Minibinder design against a bacterial MarR family transcriptional regulator

The binder covers a mostly helical surface of a bacterial transcriptional regulator of the MarR family. Arginine and lysine side chains lie there among alanines, isoleucines and a methionine, with short stretches of strand and loop at one edge. The binder, a 93-residue minibinder, meets this surface with its second and third helices and the loop between them.

Target sequence: MPKDDDILLDLNQFFPYQLSILAQQVTEFIAKIYEKHGLTRTDWRVLAAVGFHGEISARDICKFTRLEKMPVSRAIAKLIRAGLLLQHPGSLDRRTNVLNLTSEGAKVHQHIIPLVKAQEERLLEGLSTQEREQLKALTVKLGQQLEVATK

Starting binder sequence: SLSPEDRAEMRRLAKRMLAIAKETLEEFEGEDSDEADALRDLITILEIFLSDDDGDFVEDLAEYIEEAYNRFGDDFEEISEVSQAILAIRRRN

Computed backbone of the complex, before any changes:
């Protein structure tokens, strides 16, 4: 009594699911590095965003990281308590509070960067130079197509 | 989202709470305690909220205000008063 015209989806053959699982695996692989410093994924992404942009607001951290407001605000609070960030009035607009690394935050950030870059190399070491270039180009191309489609 | 009047009142109350939280934190002078951490977190979210003109952090603010009320409201009358006023604005919206 099952009907032959039922449509089934095998998640293991569905590219969006395959991509989601791979992204989770890559995230966990990189996480081994910053977790040794007591940082969650969100903590690291916030710290890295501040380290890259310098003076940046909580709103712009959310935009850069594509993280939700609540996880970002919790990570900011944690990083300030840990002495890695400080919050102060912006130099261009003193009504807007911005975040900067402390000297200790800068040390932690500078220590972790080469380690996560080395972990990225380990992630990619099974791919040829051409395969790495193609993978990165296809990732960018797909991302750009999605931005146009959601315009 | 908050009406212009409620947004203005929320910002006034947040400024009061920020001042109160900073004074209250002085009573925990350098302590490594859950109470001091809650006050530091409250100060952080209040500063984020006050620096941002839209309502993106209203839910975060309410969460931290509720924790402050639960931890300090019995012992710090001004925290209790301002917390209840902030939460009342949130509940009616």
């Amino acid at each position: 009594m099952p009907k032959d015209d039922d449509i089934l989806l095998d998640l293991n053959q569905f590219f969006p699911y395959q991509l989601s699982i791979l992204a989770q695996q890559v995230t966990e692989f990189i996480a081994k590095i910053y977790e040794k410093h007591g940082l969650t994924r969100t903590d690291w992404r916030v710290l890295a965003a501040v380290g890259f942009h310098g003076e940046i607001s909580a709103r712009d951290i959310c935009k850069f990281t594509r993280l939700e407001k609540m996880p970002v605000s919790r990570a900011i609070a944690k990083l300030i308590r840990a002495g890695l960030l400080l919050q102060h009035p912006g130099s261009l607009d003193r009504r807007t509070n911005v975040l900067n690394l402390t000297s200790e935050g800068a040390k932690v950030h500078q220590h972790i960067i080469p380690l996560v870059k080395a972990q990225e190399e380990r992630l990619l070491e099974g791919l040829s130079t051409q395969e790495r270039e193609q993978l990165k180009a296809l990732t960018v191309k797909l991302g750009q197509q999605l931005e146009v489609a959601t315009k | 989202s908050l009406s212009p009047e409620d947004r203005a009142e929320m910002r006034r109350l947040a400024k009061r709470m920020l001042a109160i939280a900073k004074e209250t934190l002085e009573e925990f002078e350098g302590e490594d305690s859950d109470e001091a951490d809650a006050l530091r977190d409250l100060i952080t979210i209040l500063e984020i909220f006050l620096s941002d003109d839209d309502g993106d952090f209203v839910e975060d603010l309410a969460e931290y205000i509720e924790e402050a009320y639960n931890r300090f409201g019995d012992d710090f009358e001004e925290i209790s008063e301002v917390s209840q006023a902030i939460l009342a604005i949130r509940r009616r919206n």

All structures and binding effects described here are computed, and only experiments could confirm them. Each design is made from, and compared with, the baseline, which is the best binder up to that point and initially the starting sequence. Substitutions are always in the binder.

The first design, D41V, changes an aspartate in the binder's second helix that rests against target A77 and R81 and forms a salt bridge with R81. The result is a large predicted loss. The variant cannot be placed on the target with confidence, so its contacts are unknown. Valine has no charge to offer the nearby arginine, which may be the cause.

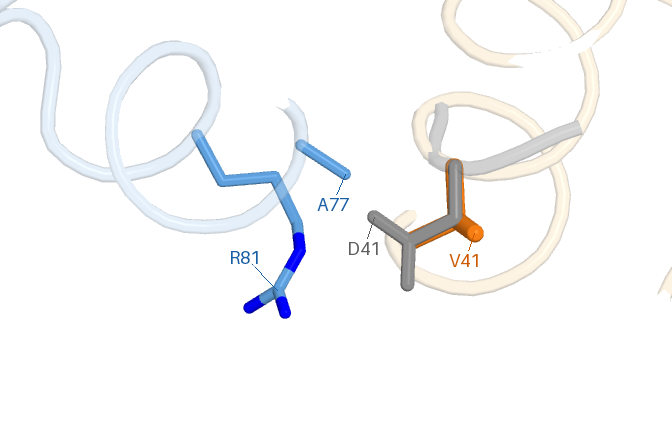
D41V laid onto the earlier design's pose near target A77 and R81, with the old side chain in gray, the new one in orange and target residues in blue. Each close-up shows one of several predicted models, with close polar atoms joined by dashes; the text goes by what most predictions agree on, which may be fewer bonds.

D41Y puts a large aromatic ring in place of the same aspartate, beside target A77 and R81. This is expected to reduce affinity sharply. Again no reliable bound arrangement emerges. Tyrosine can lie against arginine side chains, but here that apparently does not make up for the missing carboxylate.

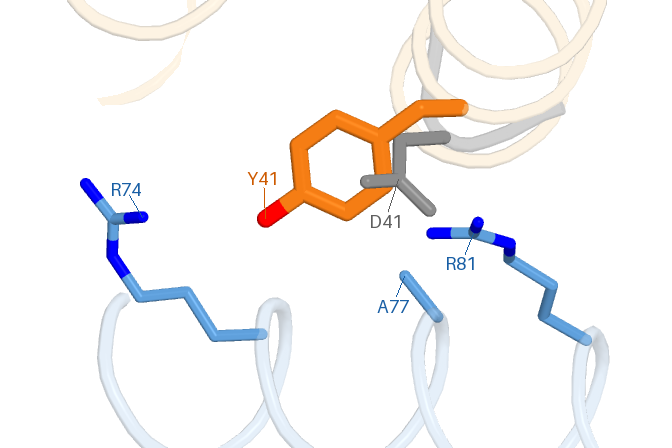
D41Y with target R74, A77 and R81.

D41S replaces the aspartate that pairs with target R81 by a small polar residue. This design is a far poorer predicted binder, and its position on the target is also uncertain. Since serine is small and can form hydrogen bonds, the lost charge is a likelier common explanation at this position than bulk or hydrophobicity.

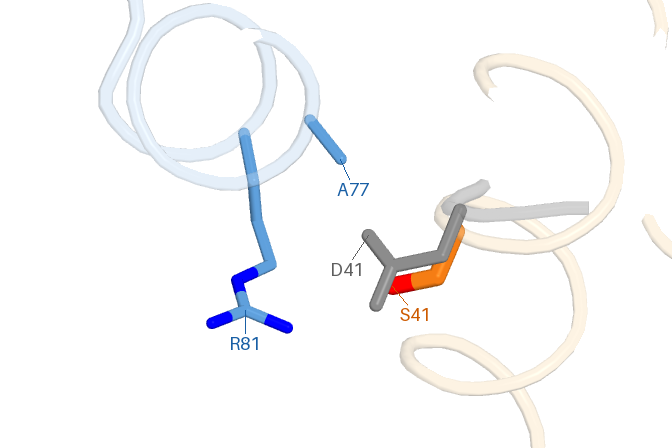
D41S with target A77 and R81.

D41E lengthens the side chain facing target A77 and R81 by one carbon and keeps its charge. Predicted binding is essentially unchanged, and the baseline retains D41. The glutamate only grazes target R74 and A77, without bridging to R81. Elsewhere, binder D52 and E67 gain salt bridges to target K69 and R74, while a few contacts lapse, including that of binder I48 with target A58. Taken together, the variants suggest that a negative charge near these arginines matters more than one particular salt bridge.

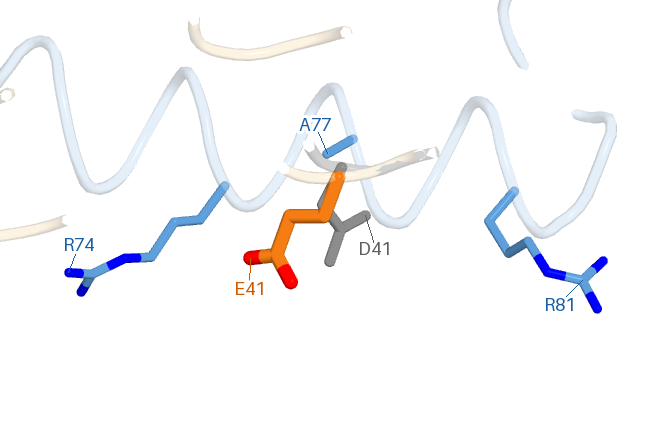
D41E with target R74, A77 and R81.

In the third helix, Y64D replaces a tyrosine that makes only light contact with target R74. Predicted binding is reduced. The aspartate does form a salt bridge with R74, but binder D56 loses its hold on target K69, and binder E47 loses a backbone hydrogen bond to target N97. An exposed ion pair may be worth less than the ring and the contacts given up for it.

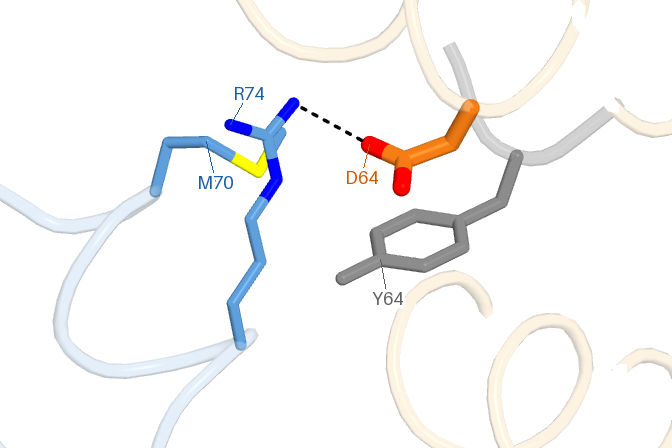
Y64D with target M70 and R74.

I48F enlarges a second-helix residue that sits against target A58 and I76. It brings a large predicted loss, and no dependable complex is obtained. Both side chains are hydrophobic, so shape is the probable issue: a rigid ring may not fit the space that isoleucine fills.

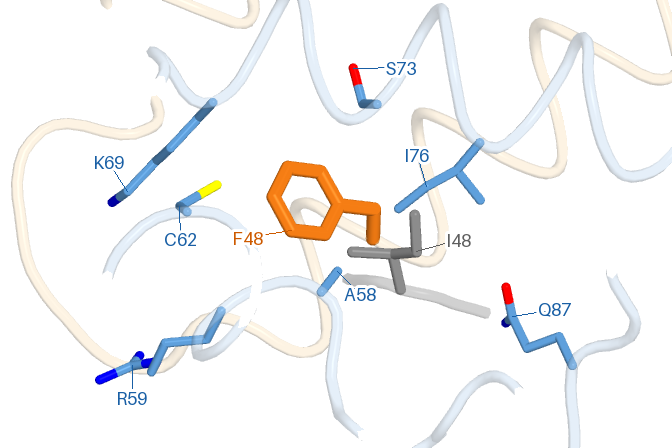
I48F among target A58, R59, C62, K69, S73, I76 and Q87.

T44V exchanges a hydroxyl for a methyl group on a second-helix residue lying against target A77 and I80. The substitution is expected to enhance affinity, and this design becomes the baseline. Valine touches the same residues. Binder E67 gains a salt bridge to target R74, while hydrogen bonds from binder E47 to target N97 and from binder D60 to target S73 disappear. Valine has nearly the shape of threonine, so the gain probably comes from presenting a fully nonpolar group to a nonpolar patch.

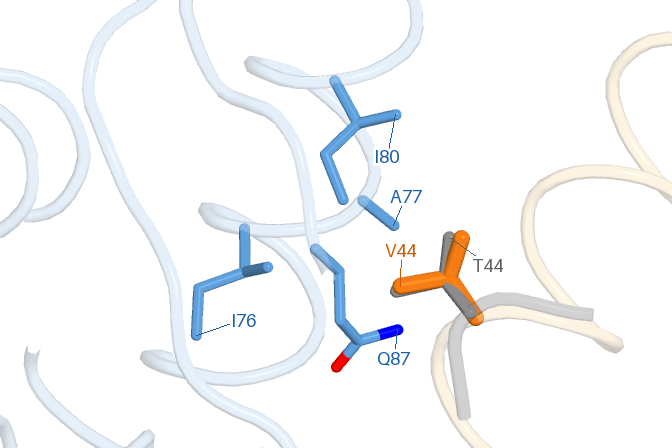
T44V with target I76, A77, I80 and Q87.

D37N, made with V44 in place, neutralizes a second-helix aspartate that lies against target R81 and forms a salt bridge with it. Predicted binding stays about level, and the substitution is not carried forward. Asparagine remains against R81 without the ion pair, and binder F49 picks up a contact with target K69. The charge at position 37 seems dispensable, perhaps because binder D41 is also close to that arginine.

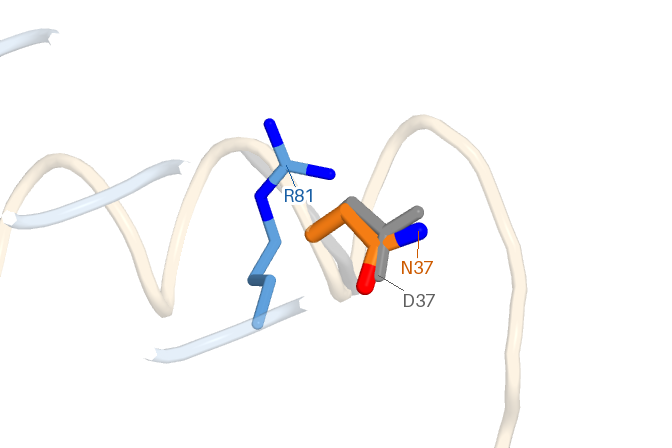
D37N with target R81.

D60G removes the side chain of a third-helix aspartate that, in this baseline, rests on target M70. The design is a better predicted binder and becomes the baseline, which now carries T44V/D60G. Glycine hardly reaches M70, but binder F57 now settles against that methionine. Binder D41 also stops lying against target R81, though their salt bridge remains. Glycine usually destabilizes a helix, so the likely benefit is that it clears a charged group away from a hydrophobic side chain and leaves room for the phenylalanine.

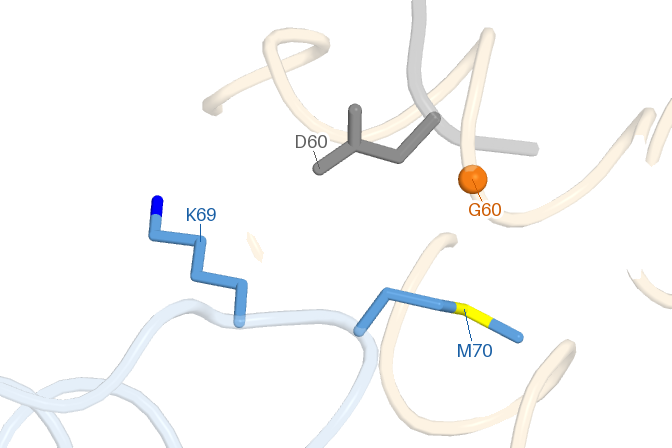
D60G with target K69 and M70.

E47Q converts a second-helix glutamate that hydrogen-bonds to target Q87 into its neutral amide. The outcome is a predicted loss. Glutamine keeps the hydrogen bond and no other contact changes, so the contacts do not explain the result. A carboxylate may be the stronger acceptor, or its charge may suit the generally basic surface.

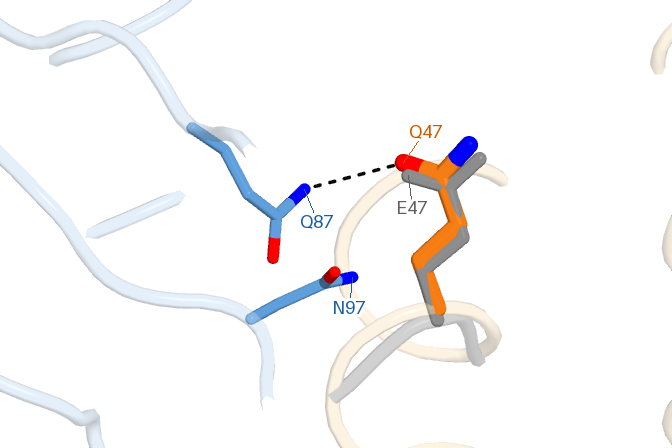
E47Q with target Q87 and N97.

D37N is now made on the T44V/D60G baseline, where the aspartate still lies against target R81 and pairs with its charge. Predicted binding is again about the same, and D37 stays. Asparagine keeps the contact and gives up the salt bridge. Seeing this in both backgrounds supports the view that this ion pair adds little.

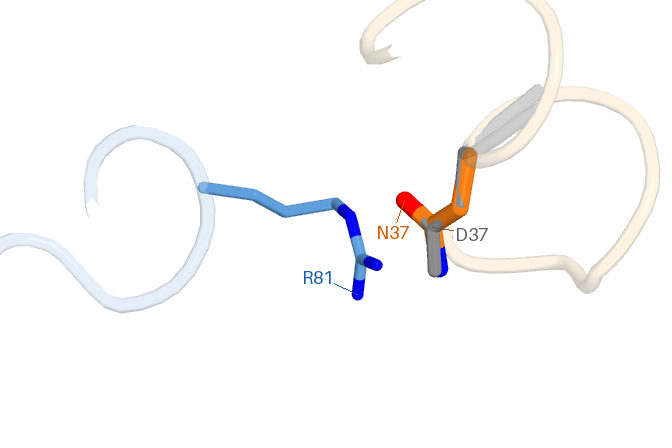
D37N with target R81, on the T44V/D60G baseline.

L61D introduces a charge at a third-helix leucine that only brushes target M70. Predicted binding is greatly reduced. The aspartate makes no lasting contact with the target, binder I45 comes away from target M70, and the salt bridges from binder D37 to target R81 and from binder D54 to target K69 are lost. Such scattered effects suggest that the leucine helps hold the binder's helices in position, a job a charged residue would do badly.

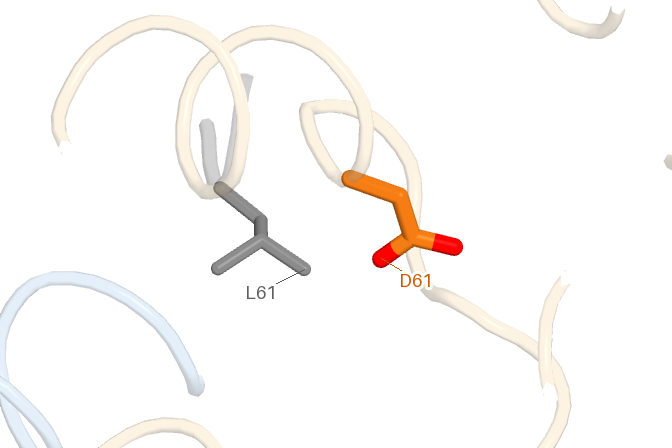
L61D, with the old binder laid onto the new pose and no target residue close enough to be drawn.

In the loop between the two helices, D54S replaces an aspartate that in the baseline lies along target K69 and forms a salt bridge with it. This design is a much poorer predicted binder. Serine makes only a glancing contact with target R59, while binder D53 gains a salt bridge to that arginine. The new pair evidently does not compensate, which suggests that the loop needs an acid at position 54, within reach of the lysine.

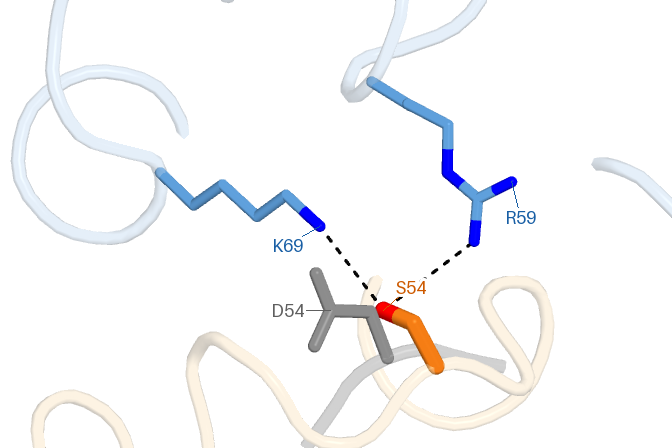
D54S with target R59 and K69.

F49M places a flexible side chain at a second-helix position whose phenylalanine has no persistent target contact in the baseline. It is expected to reduce affinity substantially. The methionine reaches target K69 and M70, but binder F57 loses contact with both. Methionine may displace a better partner for these residues, or the F49 ring may be needed to support the binder's own structure.

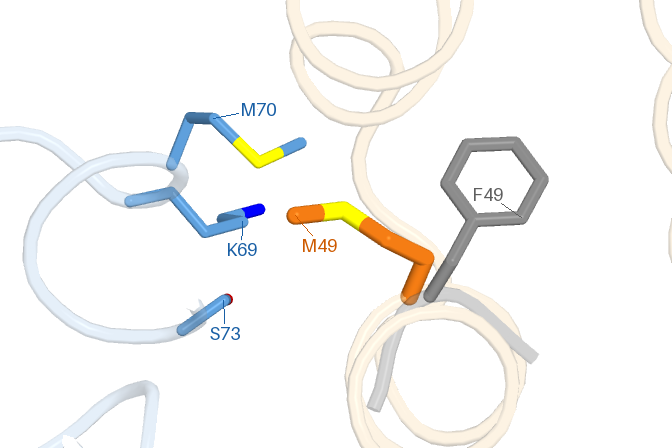
F49M with target K69, M70 and S73.

V58D puts an acid in place of a third-helix valine that does not regularly touch the target. Predicted binding is reduced. The aspartate finds no stable partner on the target either. Binder F49 moves against target K69 and M70, while binder F57 leaves M70 and binder D54 loses its salt bridge to K69. The effect appears indirect, possibly through disturbed packing near the start of the helix.

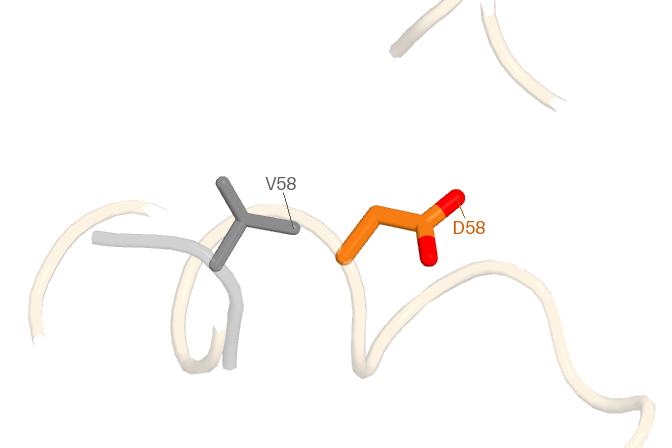
V58D, with no target residue close enough to be drawn.

L61F swaps the leucine at the fringe of target M70 for a larger aromatic residue. This gives a predicted loss. The ring makes no more than the same slight contact with M70. Binder D41 and D52 come to rest against target R81 and K69, respectively, but binder D37 loses its salt bridge to R81. The extra bulk may shift the binder's helices without adding useful contact.

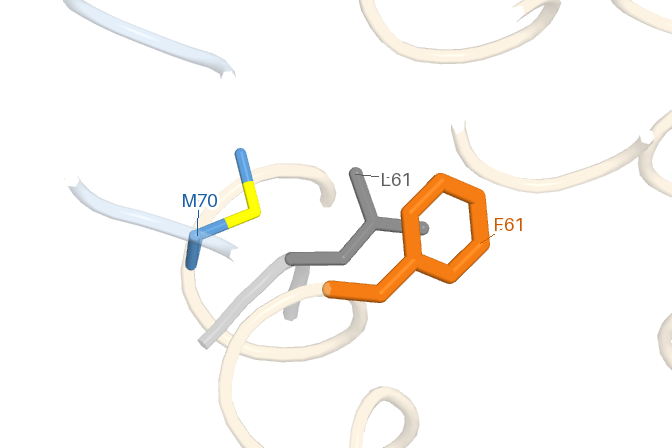
L61F with target M70.

L61I replaces that leucine, in marginal contact with target M70, by its isomer, which branches closer to the backbone. The design is a far poorer predicted binder. Isoleucine has no consistent target contact. Binder E63 gains a salt bridge to target R74, but binder I45 and E67 lose their contacts with that arginine, and binder D54 loses its salt bridge to target K69. With aspartate, phenylalanine and isoleucine all faring worse, position 61 seems to depend on the shape of leucine as well as its hydrophobicity.

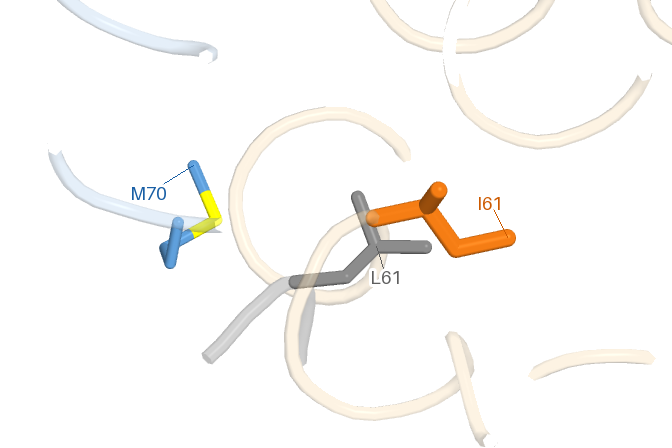
L61I with target M70.

The best design overall is T44V/D60G, which shows a large predicted gain over the starting binder and has a confidently modelled interface.

Final binder sequence: SLSPEDRAEMRRLAKRMLAIAKETLEEFEGEDSDEADALRDLIVILEIFLSDDDGDFVEGLAEYIEEAYNRFGDDFEEISEVSQAILAIRRRN

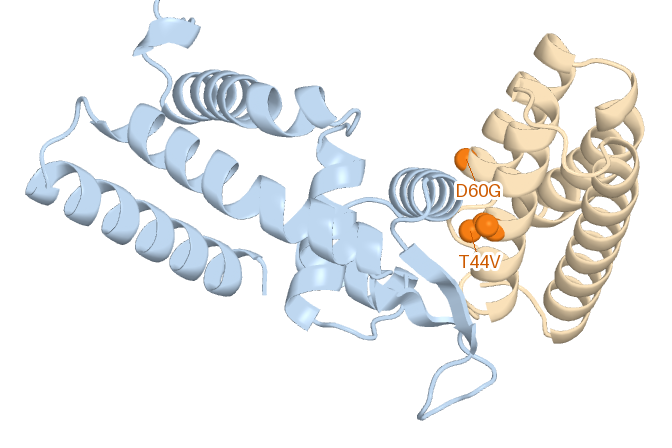
The whole final complex, with the target in pale blue, the binder in pale orange and the side chains that differ from the start as orange spheres.

Against this target, the predictions favor a closely fitted hydrophobic center. Binder V44 covers target A77 and I80, and binder I48 fits against target A58, S73 and I76. Binder I45, F57 and Y64 gather around target M70, where glycine at binder position 60 does better than aspartate.

Around that center, the predictions favor acids at binder position 41 near target R81, position 54 by target K69 and position 47 by target Q87. Binder D52 and E67 also pair with basic target residues, though neither is tested by substitution, and the charge at position 37 appears optional. The changes to avoid are neutralizing positions 41, 47 or 54, putting an aromatic ring at 48, and trading Y64 for an aspartate. The predictions also favor keeping binder F49, V58 and L61, which make little direct contact with the target but appear to support the residues that do.